Client: The target is an ACT domain-containing protein from a Candidatus Bathyarchaeota archaeon: MCGEYMLSIDGIGSIDTVIKSLLVIRRSRLKFRSVEATTNGYGVKIKIRINGLDDEASWIARKIESIASIASVQLLKGDC

The starting minibinder has 65 residues: NNHIEQEGGNLRHTQTAPAGASDREARRALDQALIDLIRIERRRNRGFPKSAAYRFFARELRKAQ

Modelled complex:
């Protein structure tokens, strides 16, 4: 296990949703690797790649899911 | 690397920490992504930012000048 994860996030709204998601990551113990975010006027799709412990990644995914503008969060284990 | 593409009301943003980045370099990359996004949000949003985190990164934006 390499401790790599990807968060695949779908939400409504705009850039504010991306900022809120990244702030959750910033307050965590996870190591940031990358973010890719797209918006189309009414929806937002965010992919965040991180390194860290399984429990921390799972807990952070749940915290992001609790953001009001988030529709779904999928935590995917990355390839080594 | 950092890319921002804007077309109409759509936005595509990417930020990547260097391969093999230290914890410090990874934190810098994340903070740069936040600064870039907050700059865009301020241009699009005439309202005052609500959170302390917005205010913190808005100050970092001014320092990065």
């Amino acid at each position: 296990m390499c401790g790599e994860y990807m968060l695949s996030i779908d939400g409504i709204g705009s850039i504010d949703t991306v900022i809120k998601s990244l702030l959750v990551i910033r307050r965590s113990r996870l190591k940031f690797r990358s973010v890719e975010a797209t918006t189309n006027g009414y929806g937002v799709k965010i992919k965040i790649r991180i390194n860290g412990l399984d429990d921390e990644a799972s807990w952070i995914a749940r915290k992001i899911e609790s953001i009001a503008s988030i529709a779904s969060v999928q935590l995917l284990k990355g390839d080594c | 690397n950092n890319h921002i593409e804007q077309e109409g009301g759509n936005l595509r943003h990417t930020q990547t920490a260097p391969a093999g980045a230290s914890d410090r370099e990874a934190r810098r990359a994340l903070d740069q992504a936040l600064i870039d996004l907050i700059r865009i949000e301020r241009r699009r949003n005439r309202g005052f930012p609500k959170s302390a985190a917005y205010r913190f990164f808005a100050r970092e934006l001014r320092k990065a000048q």

Where does it sit?

Consultant: The structures and binding effects here all come from calculation, not experiment. A binder strand pairs with the target strand running from Lys31 to Thr39. The binder's first helix lays Leu30, Leu34 and Leu37 against a target helix, over a hydrophobic patch including Ile15, Ile19, Leu22 and Leu23, with Arg26 alongside.

Client: What does the first round, L37A/I38T/F56Y, do?

Consultant: Predicted affinity is lower. Binder Leu37 covers target Ile15, Val18 and Ile19, whereas alanine reaches only Ile19, which binder Thr38 hardly meets. Binder Tyr56 finds no stable partner. Thinner hydrophobic packing probably explains the loss.

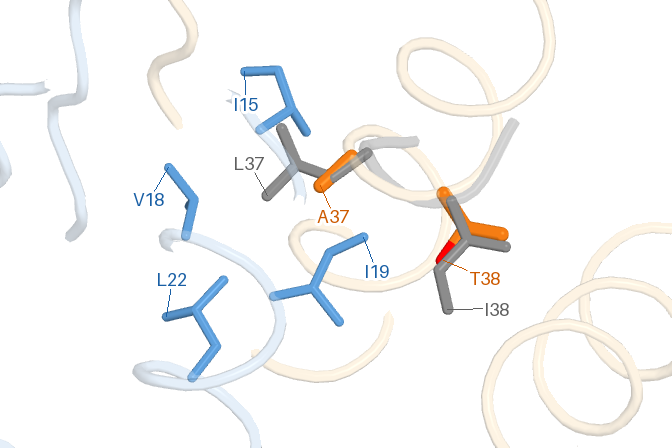
L37A and I38T near target Ile15, Val18, Ile19 and Leu22, with old side chains gray, new ones orange and target residues blue. Here and below, any dashes link polar atoms that lie close in one sampled model; the text goes by what most predictions agree on, which may be fewer bonds.

Client: And T16E/A17T/L34F?

Consultant: A large predicted loss, with no reliable placement of the binder. Originally, binder Thr16 and Ala17 meet target Ser34 and Arg33, while binder Leu34 nestles among target Ile19, Leu22, Leu23 and Arg26. Phenylalanine may crowd that space, but the strand's end changes too.

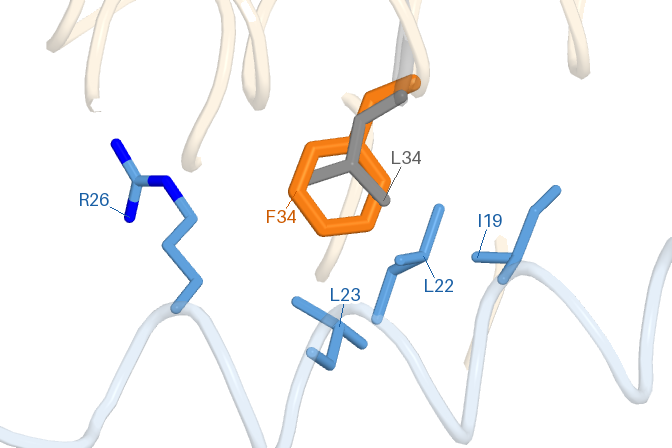
L34F with target Ile19, Leu22, Leu23 and Arg26.

Client: What about R12T/D23E/L34I?

Consultant: Predicted affinity is about the same. Binder position 12 trades a salt bridge with target Glu36 for a hydrogen bond to Thr38. The binder's Glu23 loses the bridge to target Lys31, and its Ile34 keeps only target Leu22. Those bridges appear dispensable here.

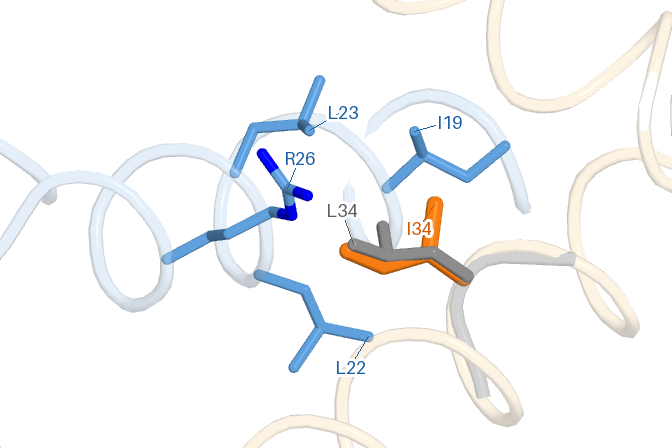
L34I with target Ile19, Leu22, Leu23 and Arg26.

Client: How does N10F/F56K fare?

Consultant: The calculation is essentially indifferent. Binder Asn10 rests against target Asn40, which phenylalanine only grazes. Binder Lys56 has no lasting contact, though the binder's Glu60 gains a salt bridge with target Arg26.

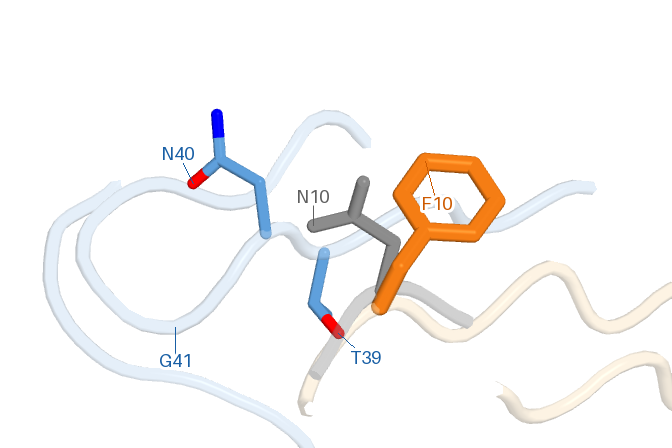
N10F beside target Thr39, Asn40 and Gly41.

Client: What happens with D23L/L34E?

Consultant: It is strongly disfavored by the calculation, and no dependable complex emerges. Leucine cannot keep binder Asp23's salt bridge to target Lys31, and glutamate brings charge to the hydrophobic patch. Since the bridge went harmlessly in round three, burying charge seems the likelier problem.

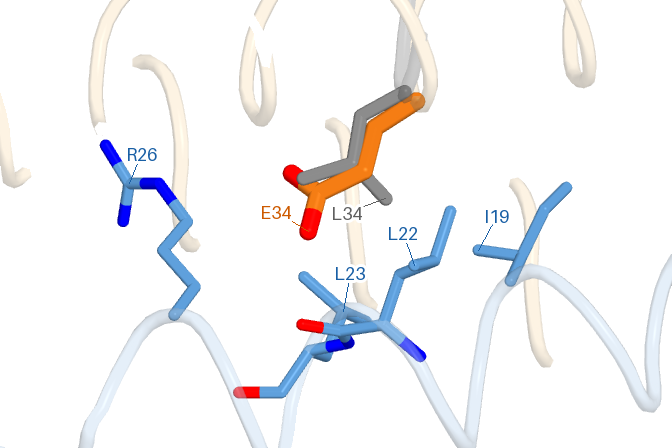
L34E with target Ile19, Leu22, Leu23 and Arg26.

Client: And S22E/A26M?

Consultant: That gives a predicted loss. Binder Met26 extends alanine's contact with target Lys31 to Phe32 and Arg33, while binder Glu22 loses serine's faint touch on Lys31. The backbone hydrogen bond from binder Ala21 to Lys31 disappears, so the added bulk may displace that loop.

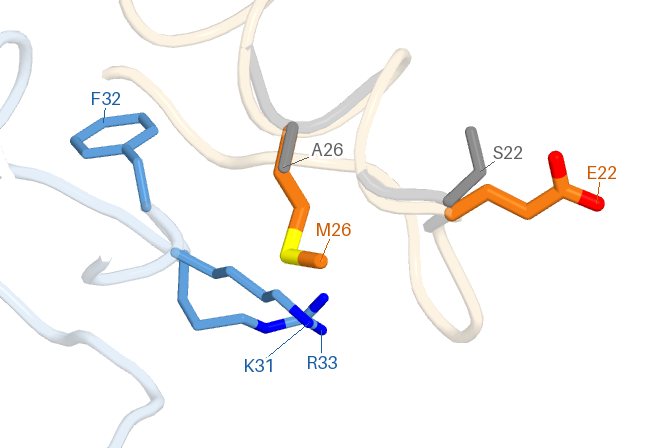
A26M and S22E near target Lys31, Phe32 and Arg33.

Client: What does L11S/A33G do?

Consultant: It is favored by the calculation and becomes the working design. Binder Ser11 keeps the backbone pairing with target Thr39 and adds a side-chain hydrogen bond to it. Binder Gly33 drops alanine's marginal contacts with target Leu22 and Val35, and the binder's His13 now meets target Ile15. Smaller residues may allow a closer fit, but neither mutation can be credited alone.

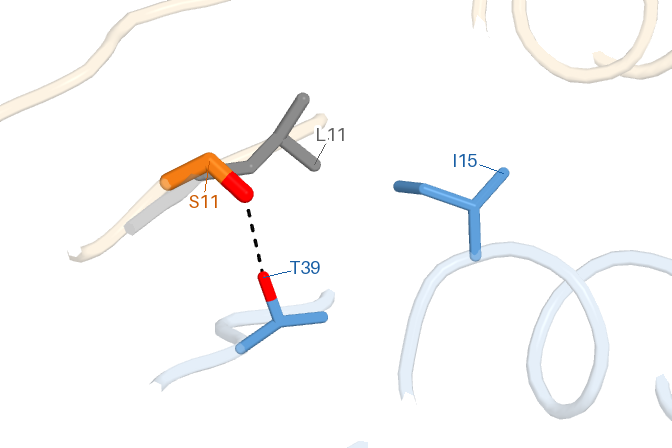
L11S beside target Ile15 and Thr39.

Client: From there, what about H13Y/R27E/G33A?

Consultant: No appreciable predicted change. Binder Tyr13 keeps the backbone bond to target Ala37 but loses Ile15. Binder Glu27 replaces a like-charge encounter with target Arg26 by a salt bridge, giving up a hydrogen bond to its backbone, a possibly even trade. The binder's restored Ala33 just brushes the target.

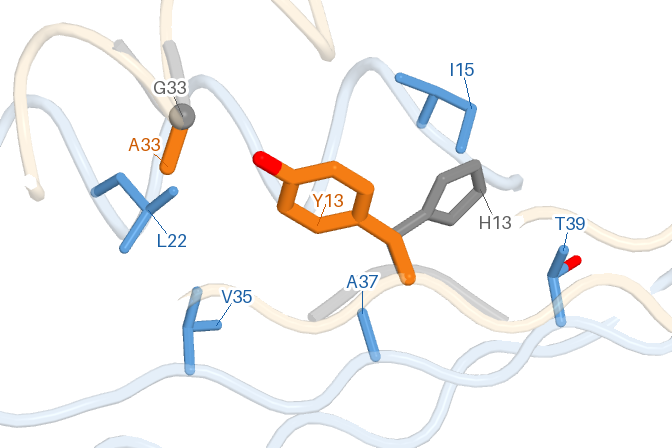
H13Y and G33A with target Ile15, Leu22, Val35, Ala37 and Thr39.

Client: And T14E/E41S?

Consultant: Predicted affinity holds steady. Binder Glu14 largely loses threonine's packing on target Glu36. Binder Glu41 sits near the similarly negative target Asp16; serine hydrogen-bonds to it instead and exchanges target Ile19 for Ile15. The effects may cancel.

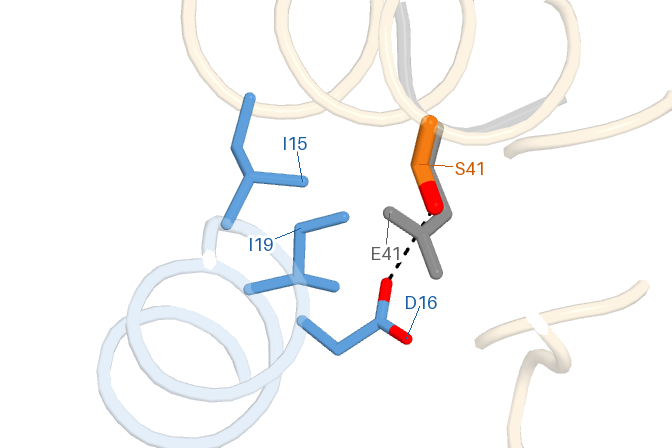
E41S near target Ile15, Asp16 and Ile19.

Client: How about L34I/R44A?

Consultant: Again the prediction hardly moves. Binder Ile34 retains target Leu22, Leu23 and Arg26 but misses Ile19, so isoleucine seems a tolerable substitute. Binder Arg44 only skims target Ser14 and Ile15, leaving alanine little to lose.

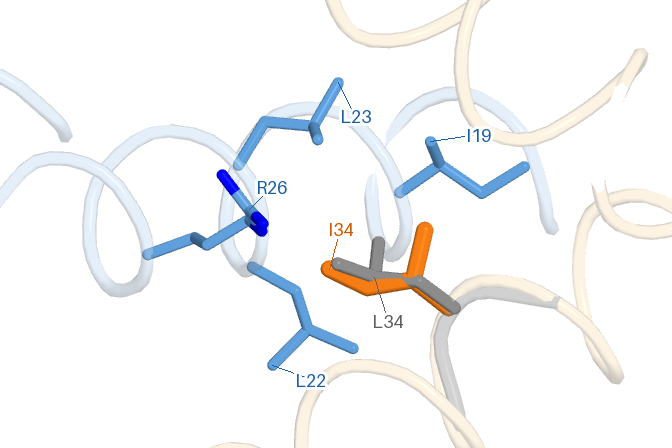
L34I with target Ile19, Leu22, Leu23 and Arg26.

Client: What comes of R27E/E41W?

Consultant: Neither a predicted gain nor a loss. Binder Glu27 again swaps the backbone hydrogen bond to target Arg26 for a salt bridge. Binder Trp41 removes the negative charge beside target Asp16 and covers Ile15 and Ile19. The contacts don't explain why this earns nothing.

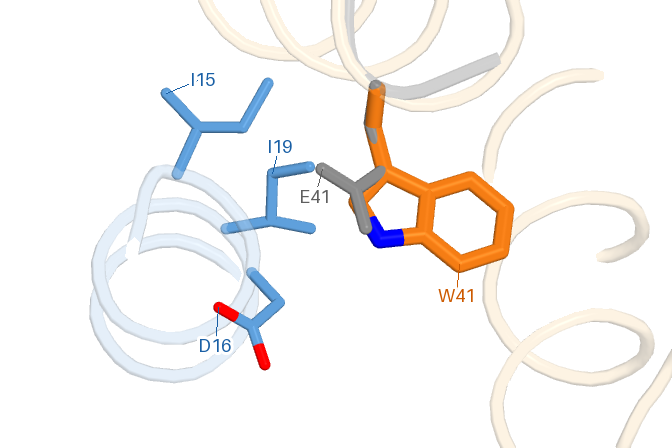
E41W near target Ile15, Asp16 and Ile19.

Client: And L30I/D31W/L34M?

Consultant: Predicted affinity is far lower, and the binder's position becomes uncertain. Binder Leu30 normally fits against target Leu22, Ile25, Arg26 and Phe32, and binder Asp31 forms a salt bridge with Arg26. With binder Leu34 also replaced, the interface's center changes all at once, so blame cannot be assigned.

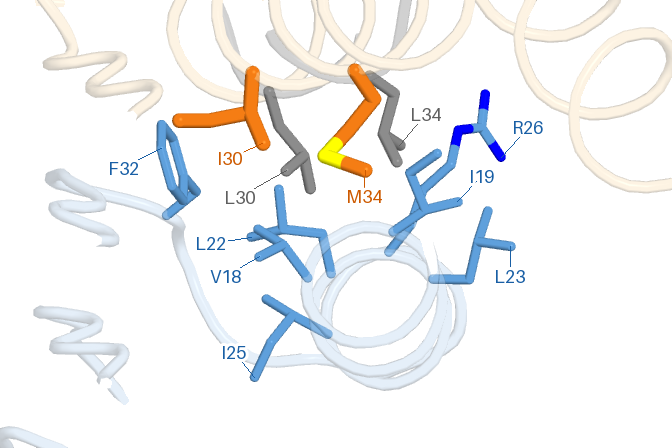
L34M and L30I, overlaid on the earlier design's pose, with target Ile19, Leu22, Ile25, Arg26 and Phe32.

Client: What about D31M/K50R?

Consultant: The predicted loss is large. Binder Met31 scarcely reaches target Arg26, where aspartate both packs and pairs its charge. Binder position 50, in a loop, has no persistent target contact either way, so the missing salt bridge is the probable cause.

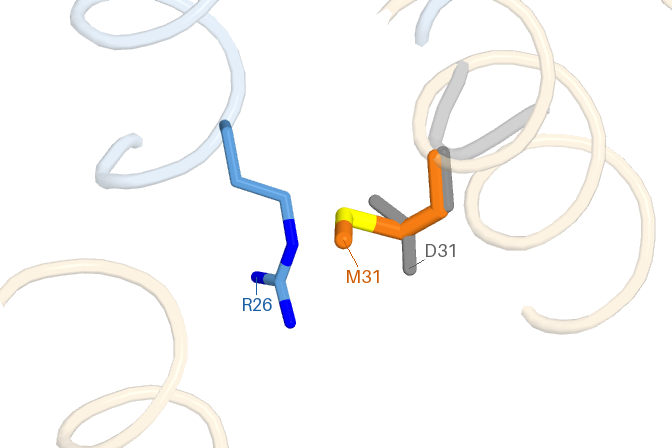
D31M beside target Arg26.

Client: How does R12K/L34M do?

Consultant: The calculation disfavors it. Binder Lys12 preserves the salt bridge to target Glu36 but leaves Thr38. The binder's Met34 loses target Ile19, as does its Glu41. Exposing Ile19 could matter, although isoleucine at 34 gave up that contact without penalty.

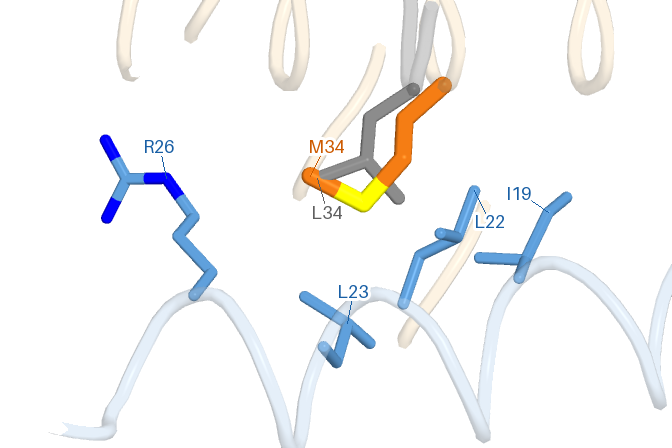
L34M with target Ile19, Leu22, Leu23 and Arg26.

Client: And Q15E/L34V/F57L?

Consultant: Predicted affinity is lower. Binder Glu15 keeps glutamine's contacts with target Phe32 and Val35, and binder Leu57 meets target Leu23 more firmly. The shorter binder Val34 touches only target Leu22, and binder Glu41 again leaves target Ile19. Poorer coverage is plausible, but the new charge might also contribute.

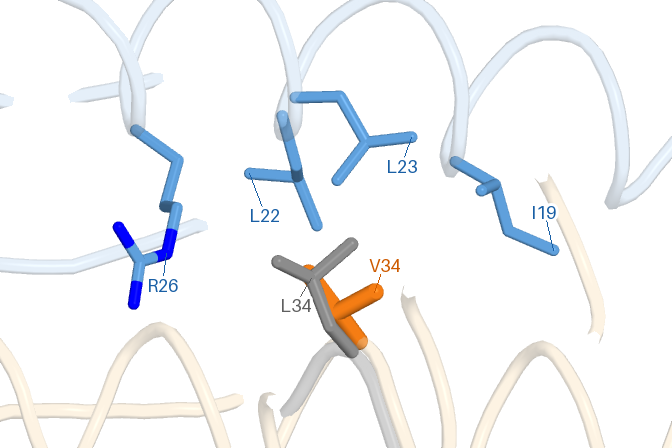
L34V with target Ile19, Leu22, Leu23 and Arg26.

Client: What does H13Y/E41W/F56Y do?

Consultant: It brings a predicted gain and becomes the working design. Binder Tyr13 keeps histidine's contacts and adds packing on target Ala37. Binder Trp41 spans target Ile15, Asp16 and Ile19 without glutamate's charge repulsion. In the binder's second helix, previously idle position 56 now lies on target Leu23 and hydrogen-bonds to target Arg27, while Phe57 gains target Asp16, Ile19 and Lys20. Each mutation appeared earlier in other company without benefit, so they may work together.

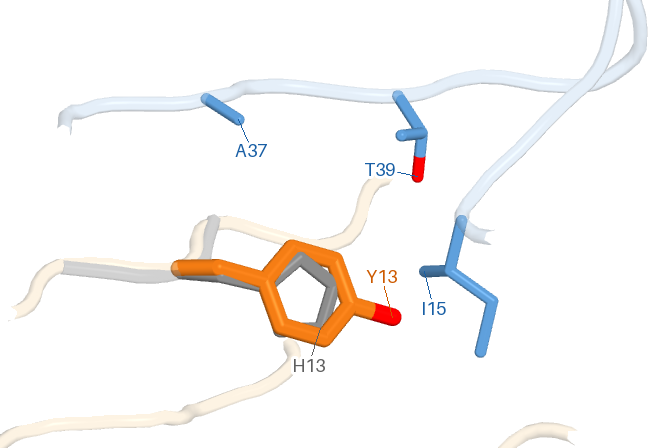
H13Y with target Ile15, Ala37 and Thr39.

Client: What about S11L/G33A on that design?

Consultant: Undoing round seven is disfavored by the calculation. Binder Leu11 gains target Ile15 and binder Ala33 grazes target Leu22 and Val35, but binder Tyr56 loses target Leu23 and Arg27. The larger residues may shift the binder enough to loosen its second helix.

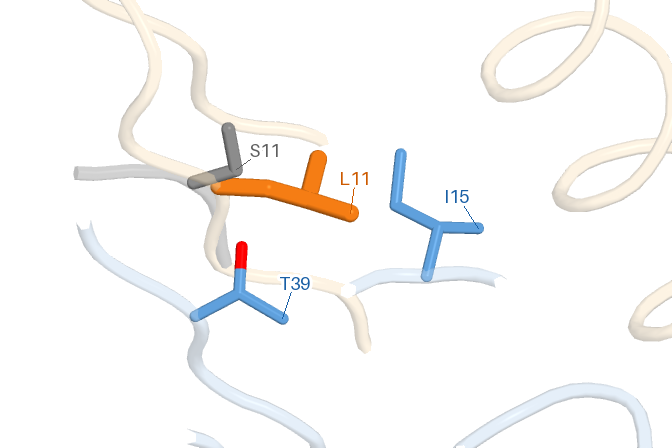
S11L beside target Ile15 and Thr39.

Client: And S11L/F48H?

Consultant: Another predicted loss. Binder Leu11 again reaches target Ile15 and stays paired with Thr39, while binder position 48 remains out of steady contact. That suggests a preference for serine at 11, though the contacts don't show why.

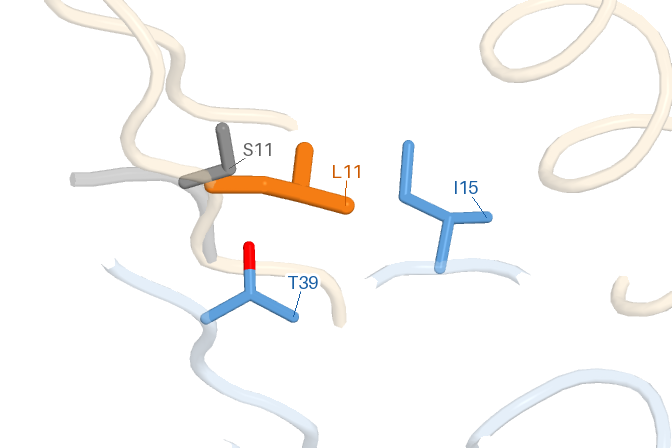
S11L with target Ile15 and Thr39.

Client: How about S11L/R27E?

Consultant: Predicted affinity is much lower. Binder Leu11 meets target Ile15 and binder Glu27 bridges to target Arg26, but the binder's Tyr56 loses its contacts and its Leu37 leaves target Val18. R27E featured in two neutral rounds, so leucine or the combination is the likelier cause.

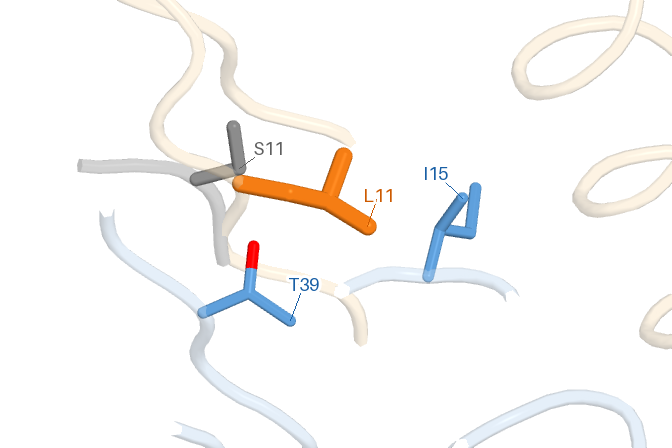
S11L near target Ile15 and Thr39.

Client: Which design comes out best?

Consultant: The one from round sixteen, carrying L11S/H13Y/A33G/E41W/F56Y. Its predicted affinity is far higher than the start's, and its interface is modelled confidently.

The sequence is: NNHIEQEGGNSRYTQTAPAGASDREARRALDQGLIDLIRIWRRRNRGFPKSAAYRYFARELRKAQ

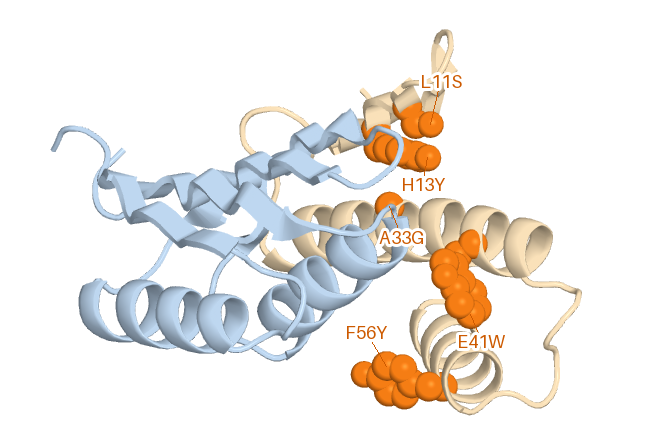
The final complex, target pale blue and binder pale orange, with side chains that differ from the start as orange spheres.

Client: So what does this target want?

Consultant: The predictions favor a binder strand paired with target Arg33, Val35, Ala37 and Thr39, and a helix whose Leu30, Leu34, Leu37 and Ile38 cover the hydrophobic patch. Binder position 34 appears to need leucine or isoleucine, and Asp31 should keep its salt bridge with target Arg26. Around that core, they favor the binder's small Ser11, paired with Gly33, and its aromatic Tyr13, Trp41 and Tyr56 as a set, extending coverage from target Ile15 to Arg27.

They disfavor combinations that put charge, an aromatic ring, methionine or valine at binder position 34, shrink 37 and 38, enlarge 26 or restore leucine at 11. Because mutations always come in groups here, each single-position preference remains an inference.